Interviewer: The target is a DUF370 domain-containing protein from Clostridiaceae bacterium: MILHIGEEKVVFISDIITIMDIEKTTTSNNTREFLKRCEEKGMIKTIGSDIPKSFIVTMRNGKQTVYLSPISSATLNKRIMKETDDIRRILPNDRE

The starting nanobody, numbered sequentially, is: QVQLVESGGGLVQAGGSLRLSCAASGRTFSIYMMGWFRQAPGKEREFVAAISKTGSIIYYADSVKGRFTISRDNAKNTVYLQMNSLKPEDTAVYYCAADDRGGVGLNSEDDVAYWGQGTQVTVSS

A model of the two together, with the target as the first chain:
Amino acid sequence: MILHIGEEKVVFISDIITIMDIEKTTTSNNTREFLKRCEEKGMIKTIGSDIPKSFIVTMRNGKQTVYLSPISSATLNKRIMKETDDIRRILPNDRE
Amino acid sequence: QVQLVESGGGLVQAGGSLRLSCAASGRTFSIYMMGWFRQAPGKEREFVAAISKTGSIIYYADSVKGRFTISRDNAKNTVYLQMNSLKPEDTAVYYCAADDRGGVGLNSEDDVAYWGQGTQVTVSS
């Protein structure tokens, strides 16, 4: 299962550790320091050049990547739920 | 205790180009994000562009995407705004802005710790 996170970029849903809203969570010193350290370590990938609304933390093969996405965390979470629901509808109906 | 000084504004014909500069002085080690806002007559000040200290995070308002380019020279503590394909709608006072907290948040006035005095850009048709 994949998640479209803006432009033509996709990630595997199984690699996602967390999805966070930028405006609501960057009021925290801990979150700001986390993002700053991630940029200093070269872990940030920006999606296009639009104003970011969310960040997505992924882990794949021991490598952490933080994506800055112009898509809201609410929208991304709805997309994850729709992907899960579509898979369940197809699989249960196959051989009932 | 950071001061921001803009330069490079002026009068230009539509379709033309200008390059704005903003030099930071004082306790510049605390600055992480730098960027630009603008205020047209009778309108609220609006976000234009932002760039992180490493330059790896760059983003723009929709109205300037593809026409404006932000860049940064950390050795000079200076941020630049290259403005191409200028339109009369770009006429405004352009303000340099900086945060001192880190993260991705220099996209509203509430995120700004330091403002410059502004430089006038006028685009004639």
């Amino acid at each position: 299962m994949i998640l479209h996170i803006g432009e033509e970029k996709v990630v595997f849903i199984s690699d996602i550790i967390t999805i966070m809203d930028i405006e609501k969570t960057t009021t925290s010193n801990n979150t700001r320091e986390f993002l700053k350290r991630c940029e200093e370590k070269g872990m940030i990938k920006t999606i296009g050049s639009d104003i970011p609304k969310s960040f997505i933390v992924t882990m794949r093969n021991g490598k952490q990547t933080v994506y800055l996405s112009p898509i809201s965390s609410a929208t991304l979470n709805k997309r994850i739920m729709k992907e899960t629901d579509d898979i369940r509808r197809i699989l249960p109906n196959d051989r009932e | 205790q950071v001061q921001l000084v803009e330069s490079g504004g002026g009068l230009v014909q539509a379709g033309g180009s200008l390059r704005l500069s903003c030099a930071a002085s004082g306790r510049t080690f605390s600055i992480y994000m730098m960027g630009w806002f603008r205020q047209a007559p009778g309108k609220e000040r609006e976000f234009v562009a932002a760039i992180s200290k490493t330059g790896s995070i760059i983003y723009y308002a929709d109205s300037v995407k593809g026409r404006f380019t932000i860049s940064r020279d950390n050795a000079k503590n200076t941020v630049y705004l290259q403005m191409n394909s200028l339109k009369p709608e770009d006429t405004a006072v352009y303000y340099c802005a900086a945060d001192d907290r880190g993260g991705v948040g220099l996209n509203s006035e509430d995120d700004v710790a330091y403002w410059g005095q502004g430089t006038q850009v006028t685009v004639s048709s």

Designer: All structures and changes in binding here are computed predictions, unconfirmed by measurement.

Interviewer: The first candidate changes the binder's valine 104 to tyrosine. In CDR3, the valine rests against the target's Ile22 and Pro52. What happens?

Designer: Predicted binding is much weaker, and no reliable binding arrangement emerges. The aromatic ring is probably too bulky for this hydrophobic spot.

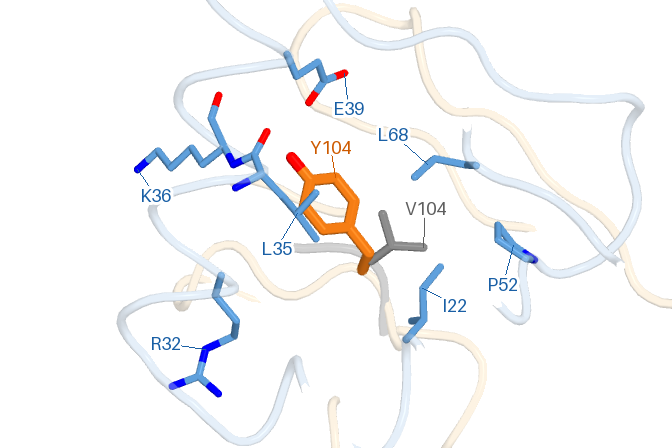
Valine 104 to tyrosine near the target's Ile22, Leu35, Pro52 and Leu68, with the old side chain gray, the new one orange and target residues blue. Dashes in these pictures mark polar contacts in a single prediction; the discussion ignores those that don't recur across predictions.

Interviewer: What about serine 52 to tyrosine in CDR2? The serine hydrogen-bonds to the target's Glu39.

Designer: Much weaker predicted binding, with the binder's placement uncertain. Tyrosine keeps a hydroxyl but likely holds it too far out.

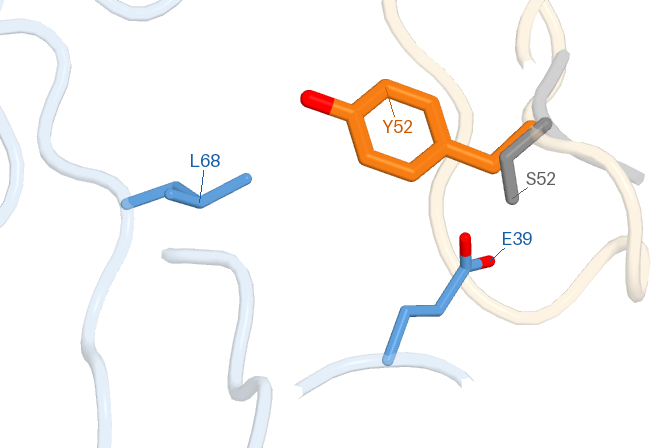
Serine 52 to tyrosine, overlaid on the earlier pose, near the target's Glu39 and Leu68.

Interviewer: And isoleucine 57 to leucine? This CDR2 residue touches the target's Glu39, Ile44, Thr46 and Leu68.

Designer: Predicted binding is far weaker, with no dependable pose. The two are the same size, so their branching may matter.

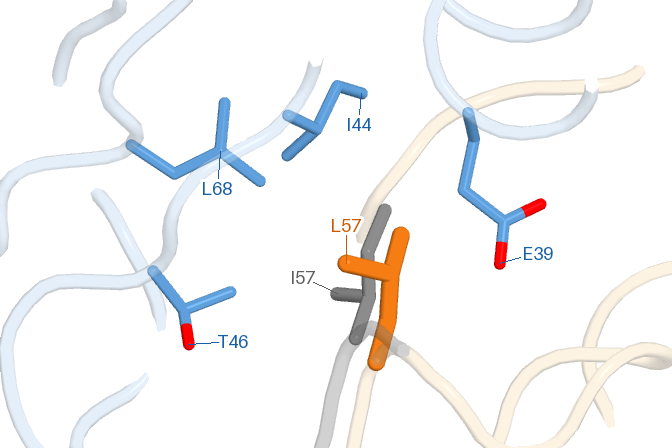
Isoleucine 57 to leucine beside the target's Glu39, Ile44, Thr46 and Leu68.

Interviewer: Tyrosine 59 to valine alters a CDR2 residue lying against the target's Ile51 and Pro52. How does it fare?

Designer: It is predicted to bind much more weakly, and its position is unresolved. Valine probably cannot cover that loop as a ring does.

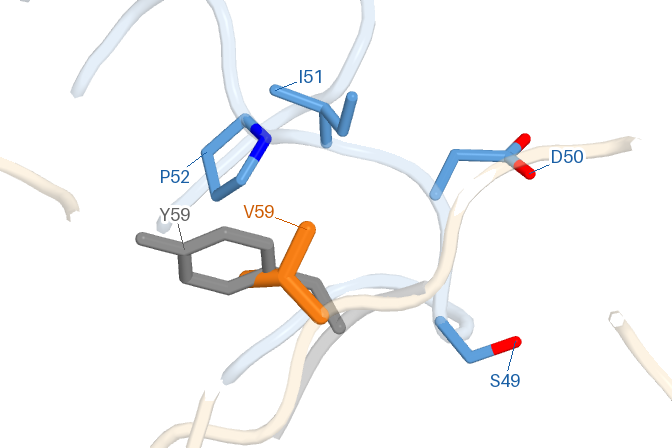
Tyrosine 59 to valine, overlaid on the earlier pose, beside the target's Ile51 and Pro52.

Interviewer: What of glycine 105 to leucine, where CDR3 has no steady target contact?

Designer: Predicted binding is stronger, making this the baseline. Leu105 reaches the target's Ile22 and Glu23, likely burying surface that glycine left open. The binder's Val104 also gains the target's Leu35, while Ile57 loses the target's Thr46.

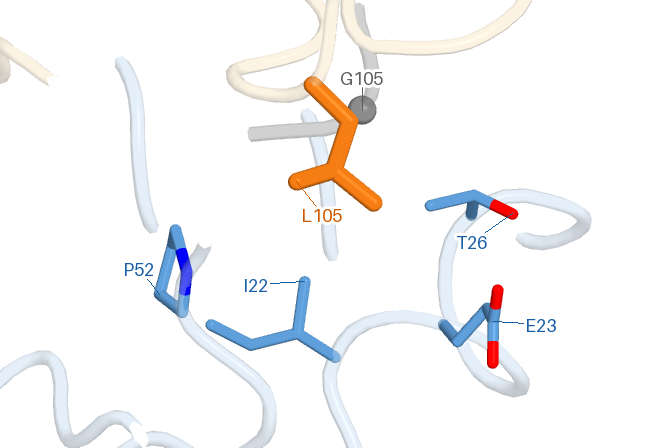
Glycine 105 to leucine near the target's Ile22 and Glu23.

Interviewer: Next come phenylalanine 29 to serine and threonine 54 to lysine together. Phe29, in CDR1, has no steady target contact; Thr54, in CDR2, touches and hydrogen-bonds to the target's Glu39.

Designer: The pair gives stronger predicted binding, and both join the baseline. Ser29 makes no steady contact either. Lys54 and Gly55 bond to Glu39 through their backbones, and Ser56 meets the target's Ile44, though Ile57 leaves Glu39. A better grip on the glutamate may help, but neither mutation can be credited alone.

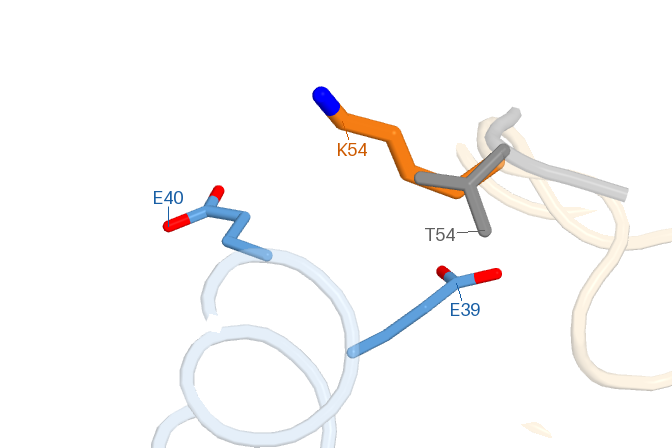
Threonine 54 to lysine beside the target's Glu39 and Glu40.

Interviewer: Suppose we combine lysine 54 to threonine with asparagine 107 to tyrosine? Lys54 holds the target's Glu39, and Asn107, in CDR3, touches its Ile51.

Designer: Predicted binding is weaker. Tyr107 keeps Ile51 and hydrogen-bonds to the target's Glu23. Thr54 bonds to Glu39, but Gly55's bond and Ser56's contact with the target's Ile44 disappear. Those losses may outweigh the gain, though either mutation could be responsible.

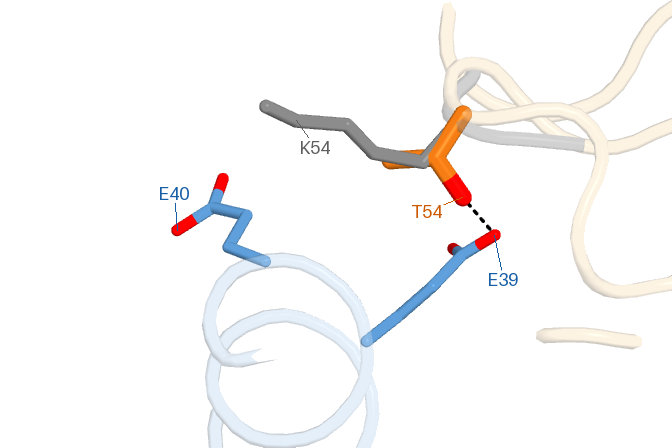
Lysine 54 to threonine beside the target's Glu39 and Glu40.

Interviewer: How about glycine 102 to glutamine? This CDR3 glycine only grazes the target's Arg32.

Designer: That candidate has weaker predicted binding. Gln102 finds no steady partner. The binder's Asp99 gains a salt bridge to Arg32, but Val104 and Leu105 trade the target's Leu35 and Glu23 for Thr31 and Pro52. Adding a side chain seems to reshape the loop.

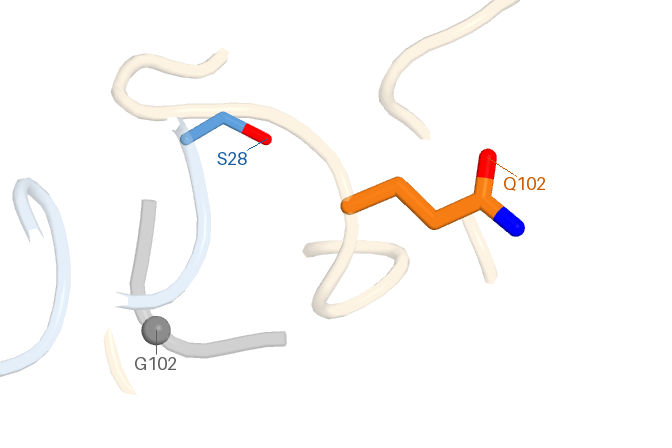
Glycine 102 to glutamine near the target's Ser28, with the old binder overlaid on the new pose.

Interviewer: What does isoleucine 57 to leucine do in this baseline, where the isoleucine touches the target's Leu68?

Designer: Predicted binding is again much weaker. Leucine touches the target's Thr46, Pro52 and Leu68, so lost contact doesn't explain it. Isoleucine's branch near the backbone may support the local shape.

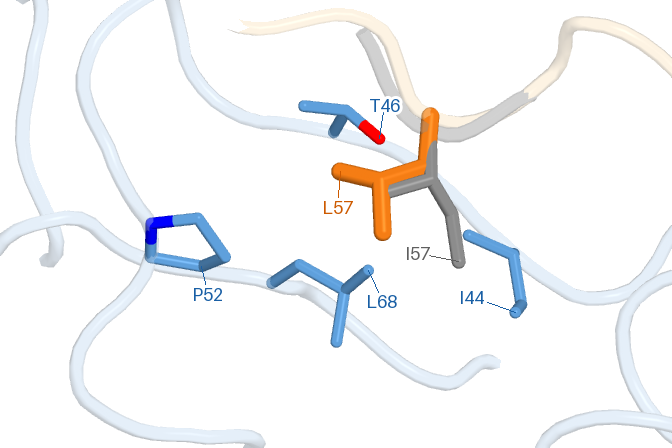
Isoleucine 57 to leucine among the target's Ile44, Thr46, Pro52 and Leu68.

Interviewer: And serine 52 to threonine, at the hydrogen bond to the target's Glu39?

Designer: Weaker predicted binding. Thr52 keeps the bond and presses against Glu39, but the binder's Lys54 and Gly55 lose their backbone bonds to it, and Tyr32 loses its snug contact. One extra methyl apparently crowds the site.

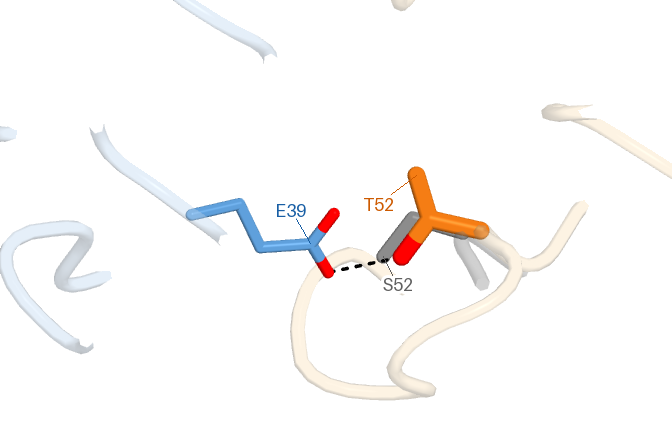
Serine 52 to threonine beside the target's Glu39.

Interviewer: Consider serine 56 to proline with leucine 105 to isoleucine. Ser56, in CDR2, hydrogen-bonds to the target's Glu39 and Thr46 and touches Ile44; Leu105 contacts its Ile22 and Glu23.

Designer: Together they make predicted binding far weaker. Pro56 only brushes Glu39 and Thr46, Lys54 and Gly55 lose their Glu39 bonds, and Ile105 keeps only Ile22. CDR3 gains bonds to the target's Arg32. Proline's lack of a hydroxyl and backbone NH is a plausible cause, but its effect isn't isolated.

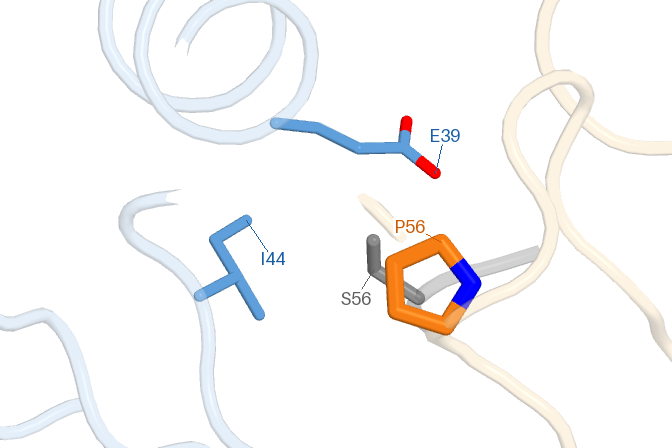
Serine 56 to proline near the target's Glu39 and Ile44.

Interviewer: What follows from tyrosine 32 to asparagine? This CDR1 ring lies against the target's Lys36 and Glu39, hydrogen-bonding to the latter.

Designer: Predicted binding becomes much weaker. Asn32 hardly reaches Glu39, and Gly55 loses its bond there too. Asparagine seems too short to replace either the ring or its hydroxyl.

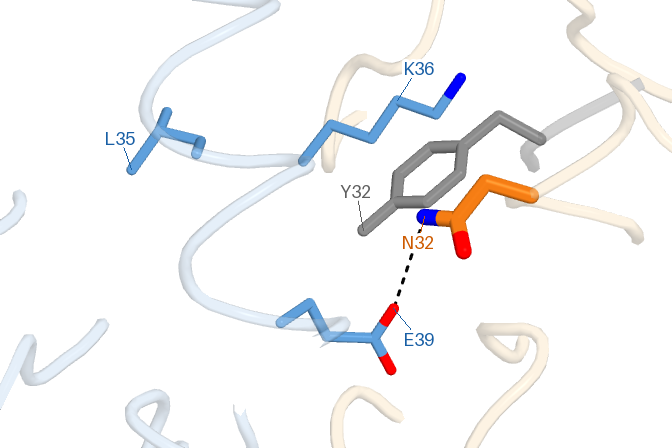
Tyrosine 32 to asparagine near the target's Leu35, Lys36 and Glu39.

Interviewer: Take serine 52 to isoleucine with glycine 103 to valine. The serine bonds to the target's Glu39, and the CDR3 glycine skims its Arg32.

Designer: Much weaker predicted binding, without a trustworthy pose. Both add branched bulk and one removes a hydroxyl, so either could disrupt the fit.

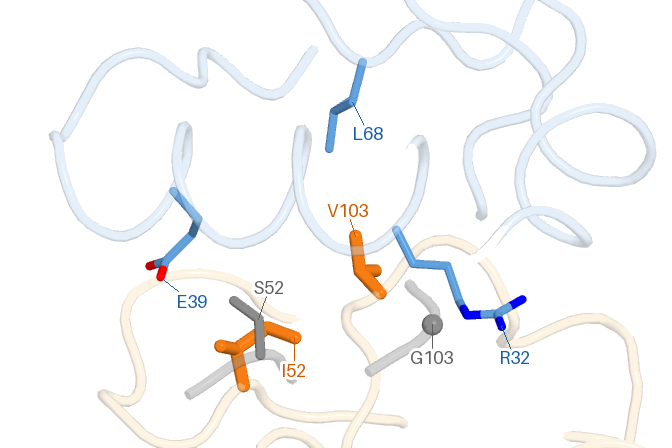
Serine 52 to isoleucine and glycine 103 to valine, with the target's Arg32, Glu39 and Leu68.

Interviewer: And leucine 105 to arginine, against the target's Ile22 and Glu23?

Designer: Predicted binding is essentially unchanged, so the baseline keeps leucine. Arg105 touches both residues, and Val104 gains the target's Leu68. Arginine's long carbon chain probably substitutes for leucine, with no evident benefit from its charge.

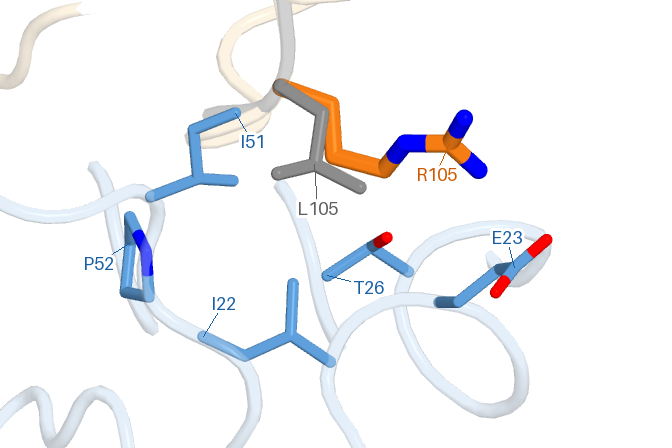
Leucine 105 to arginine near the target's Ile22 and Glu23.

Interviewer: How does glycine 102 to threonine fare, given that glycine's faint contact with the target's Arg32?

Designer: Its predicted binding is far weaker. Thr102 touches Arg32 and makes a backbone hydrogen bond to it, so the contacts don't explain the result. With glutamine also unfavorable, the loop may need glycine's flexibility.

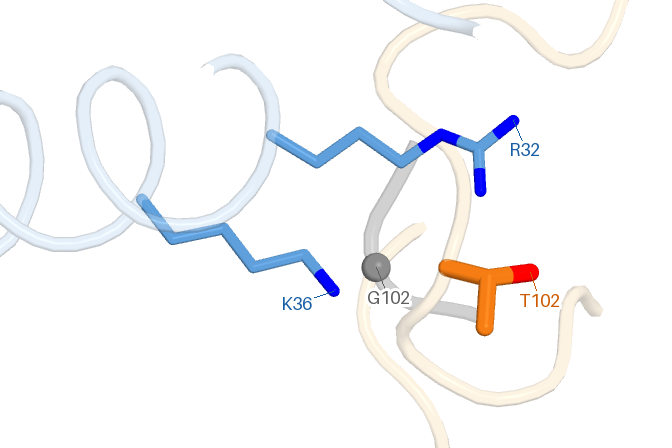
Glycine 102 to threonine near the target's Arg32 and Lys36.

Interviewer: What about serine 52 to leucine, at the target's Glu39 bond?

Designer: Predicted binding is much weaker, and the pose is uncertain. Leucine's side chain cannot hydrogen-bond and likely crowds the glutamate.

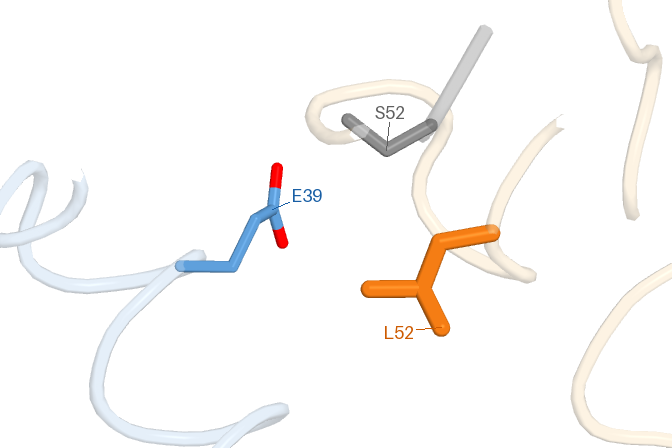
Serine 52 to leucine beside the target's Glu39.

Interviewer: And methionine 33 to leucine, a CDR1 position without steady target contact?

Designer: Predicted binding is stronger, and leucine enters the baseline. It has no steady contact either, but Val104 exchanges the target's Leu35 for Pro52 and Leu68. The effect is probably indirect, perhaps through the seating of CDR3.

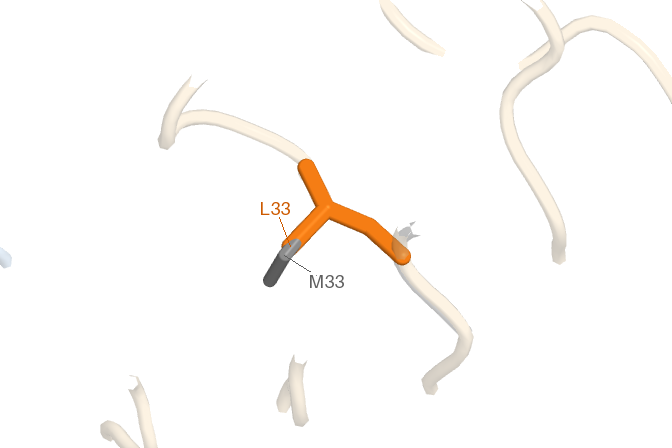
Methionine 33 to leucine, with no target residue close enough to draw.

Interviewer: What does serine 52 to tyrosine do in this baseline, where serine still bonds to the target's Glu39?

Designer: Far weaker predicted binding. Tyr52 touches Glu39 without hydrogen-bonding, and the binder's Tyr32 and Lys54 lose their bonds to it. Like the other replacements here, it appears too large.

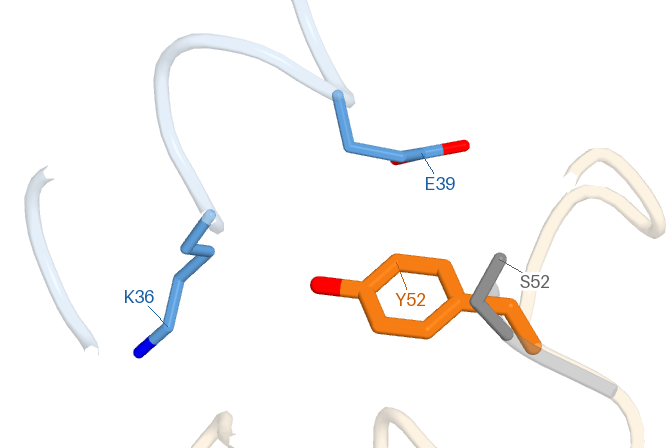
Serine 52 to tyrosine near the target's Lys36 and Glu39.

Interviewer: Which design comes out best?

Designer: The one carrying phenylalanine 29 to serine, methionine 33 to leucine, threonine 54 to lysine and glycine 105 to leucine. Its predicted binding is much stronger than the starting design's, with a confidently modelled interface.

Its sequence is: QVQLVESGGGLVQAGGSLRLSCAASGRTSSIYLMGWFRQAPGKEREFVAAISKKGSIIYYADSVKGRFTISRDNAKNTVYLQMNSLKPEDTAVYYCAADDRGGVLLNSEDDVAYWGQGTQVTVSS

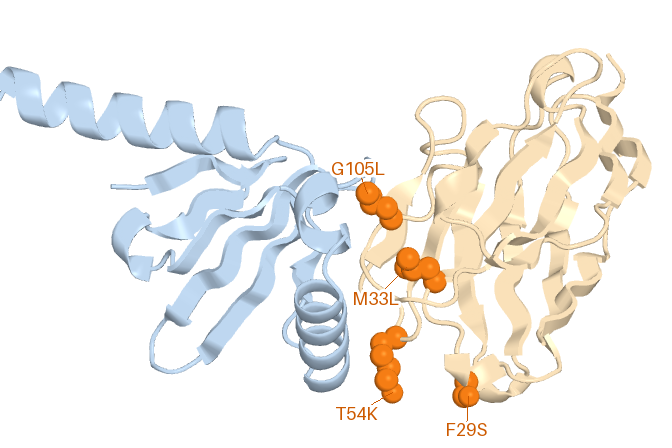
The final complex, with the target pale blue, the binder pale orange and the changed side chains as orange spheres.

Interviewer: So what does this target want from a binder?

Designer: The predictions favor surrounding the target's Glu39 with hydrogen bonds: from the binder's Tyr32, a small Ser52, Ser56, and the backbone of residues 54 to 56.

They also favor well-fitted hydrophobic side chains: Ile57 against the target's Ile44 and Leu68, Tyr59 over its Ile51 and Pro52, and compact Val104 among its Ile22, Pro52 and Leu68. Binder position 105 suits leucine or arginine, reaching the target's Ile22 and Glu23, while leucine at 33 seems to help indirectly. The framework's Tyr60 and Lys65 bond to the target's Ser49 and Asp50, though neither is varied.

In the binder, the predictions argue against enlarging Ser52, replacing Gly102, shortening Tyr32 or Tyr59, and placing leucine at 57 or tyrosine at 104.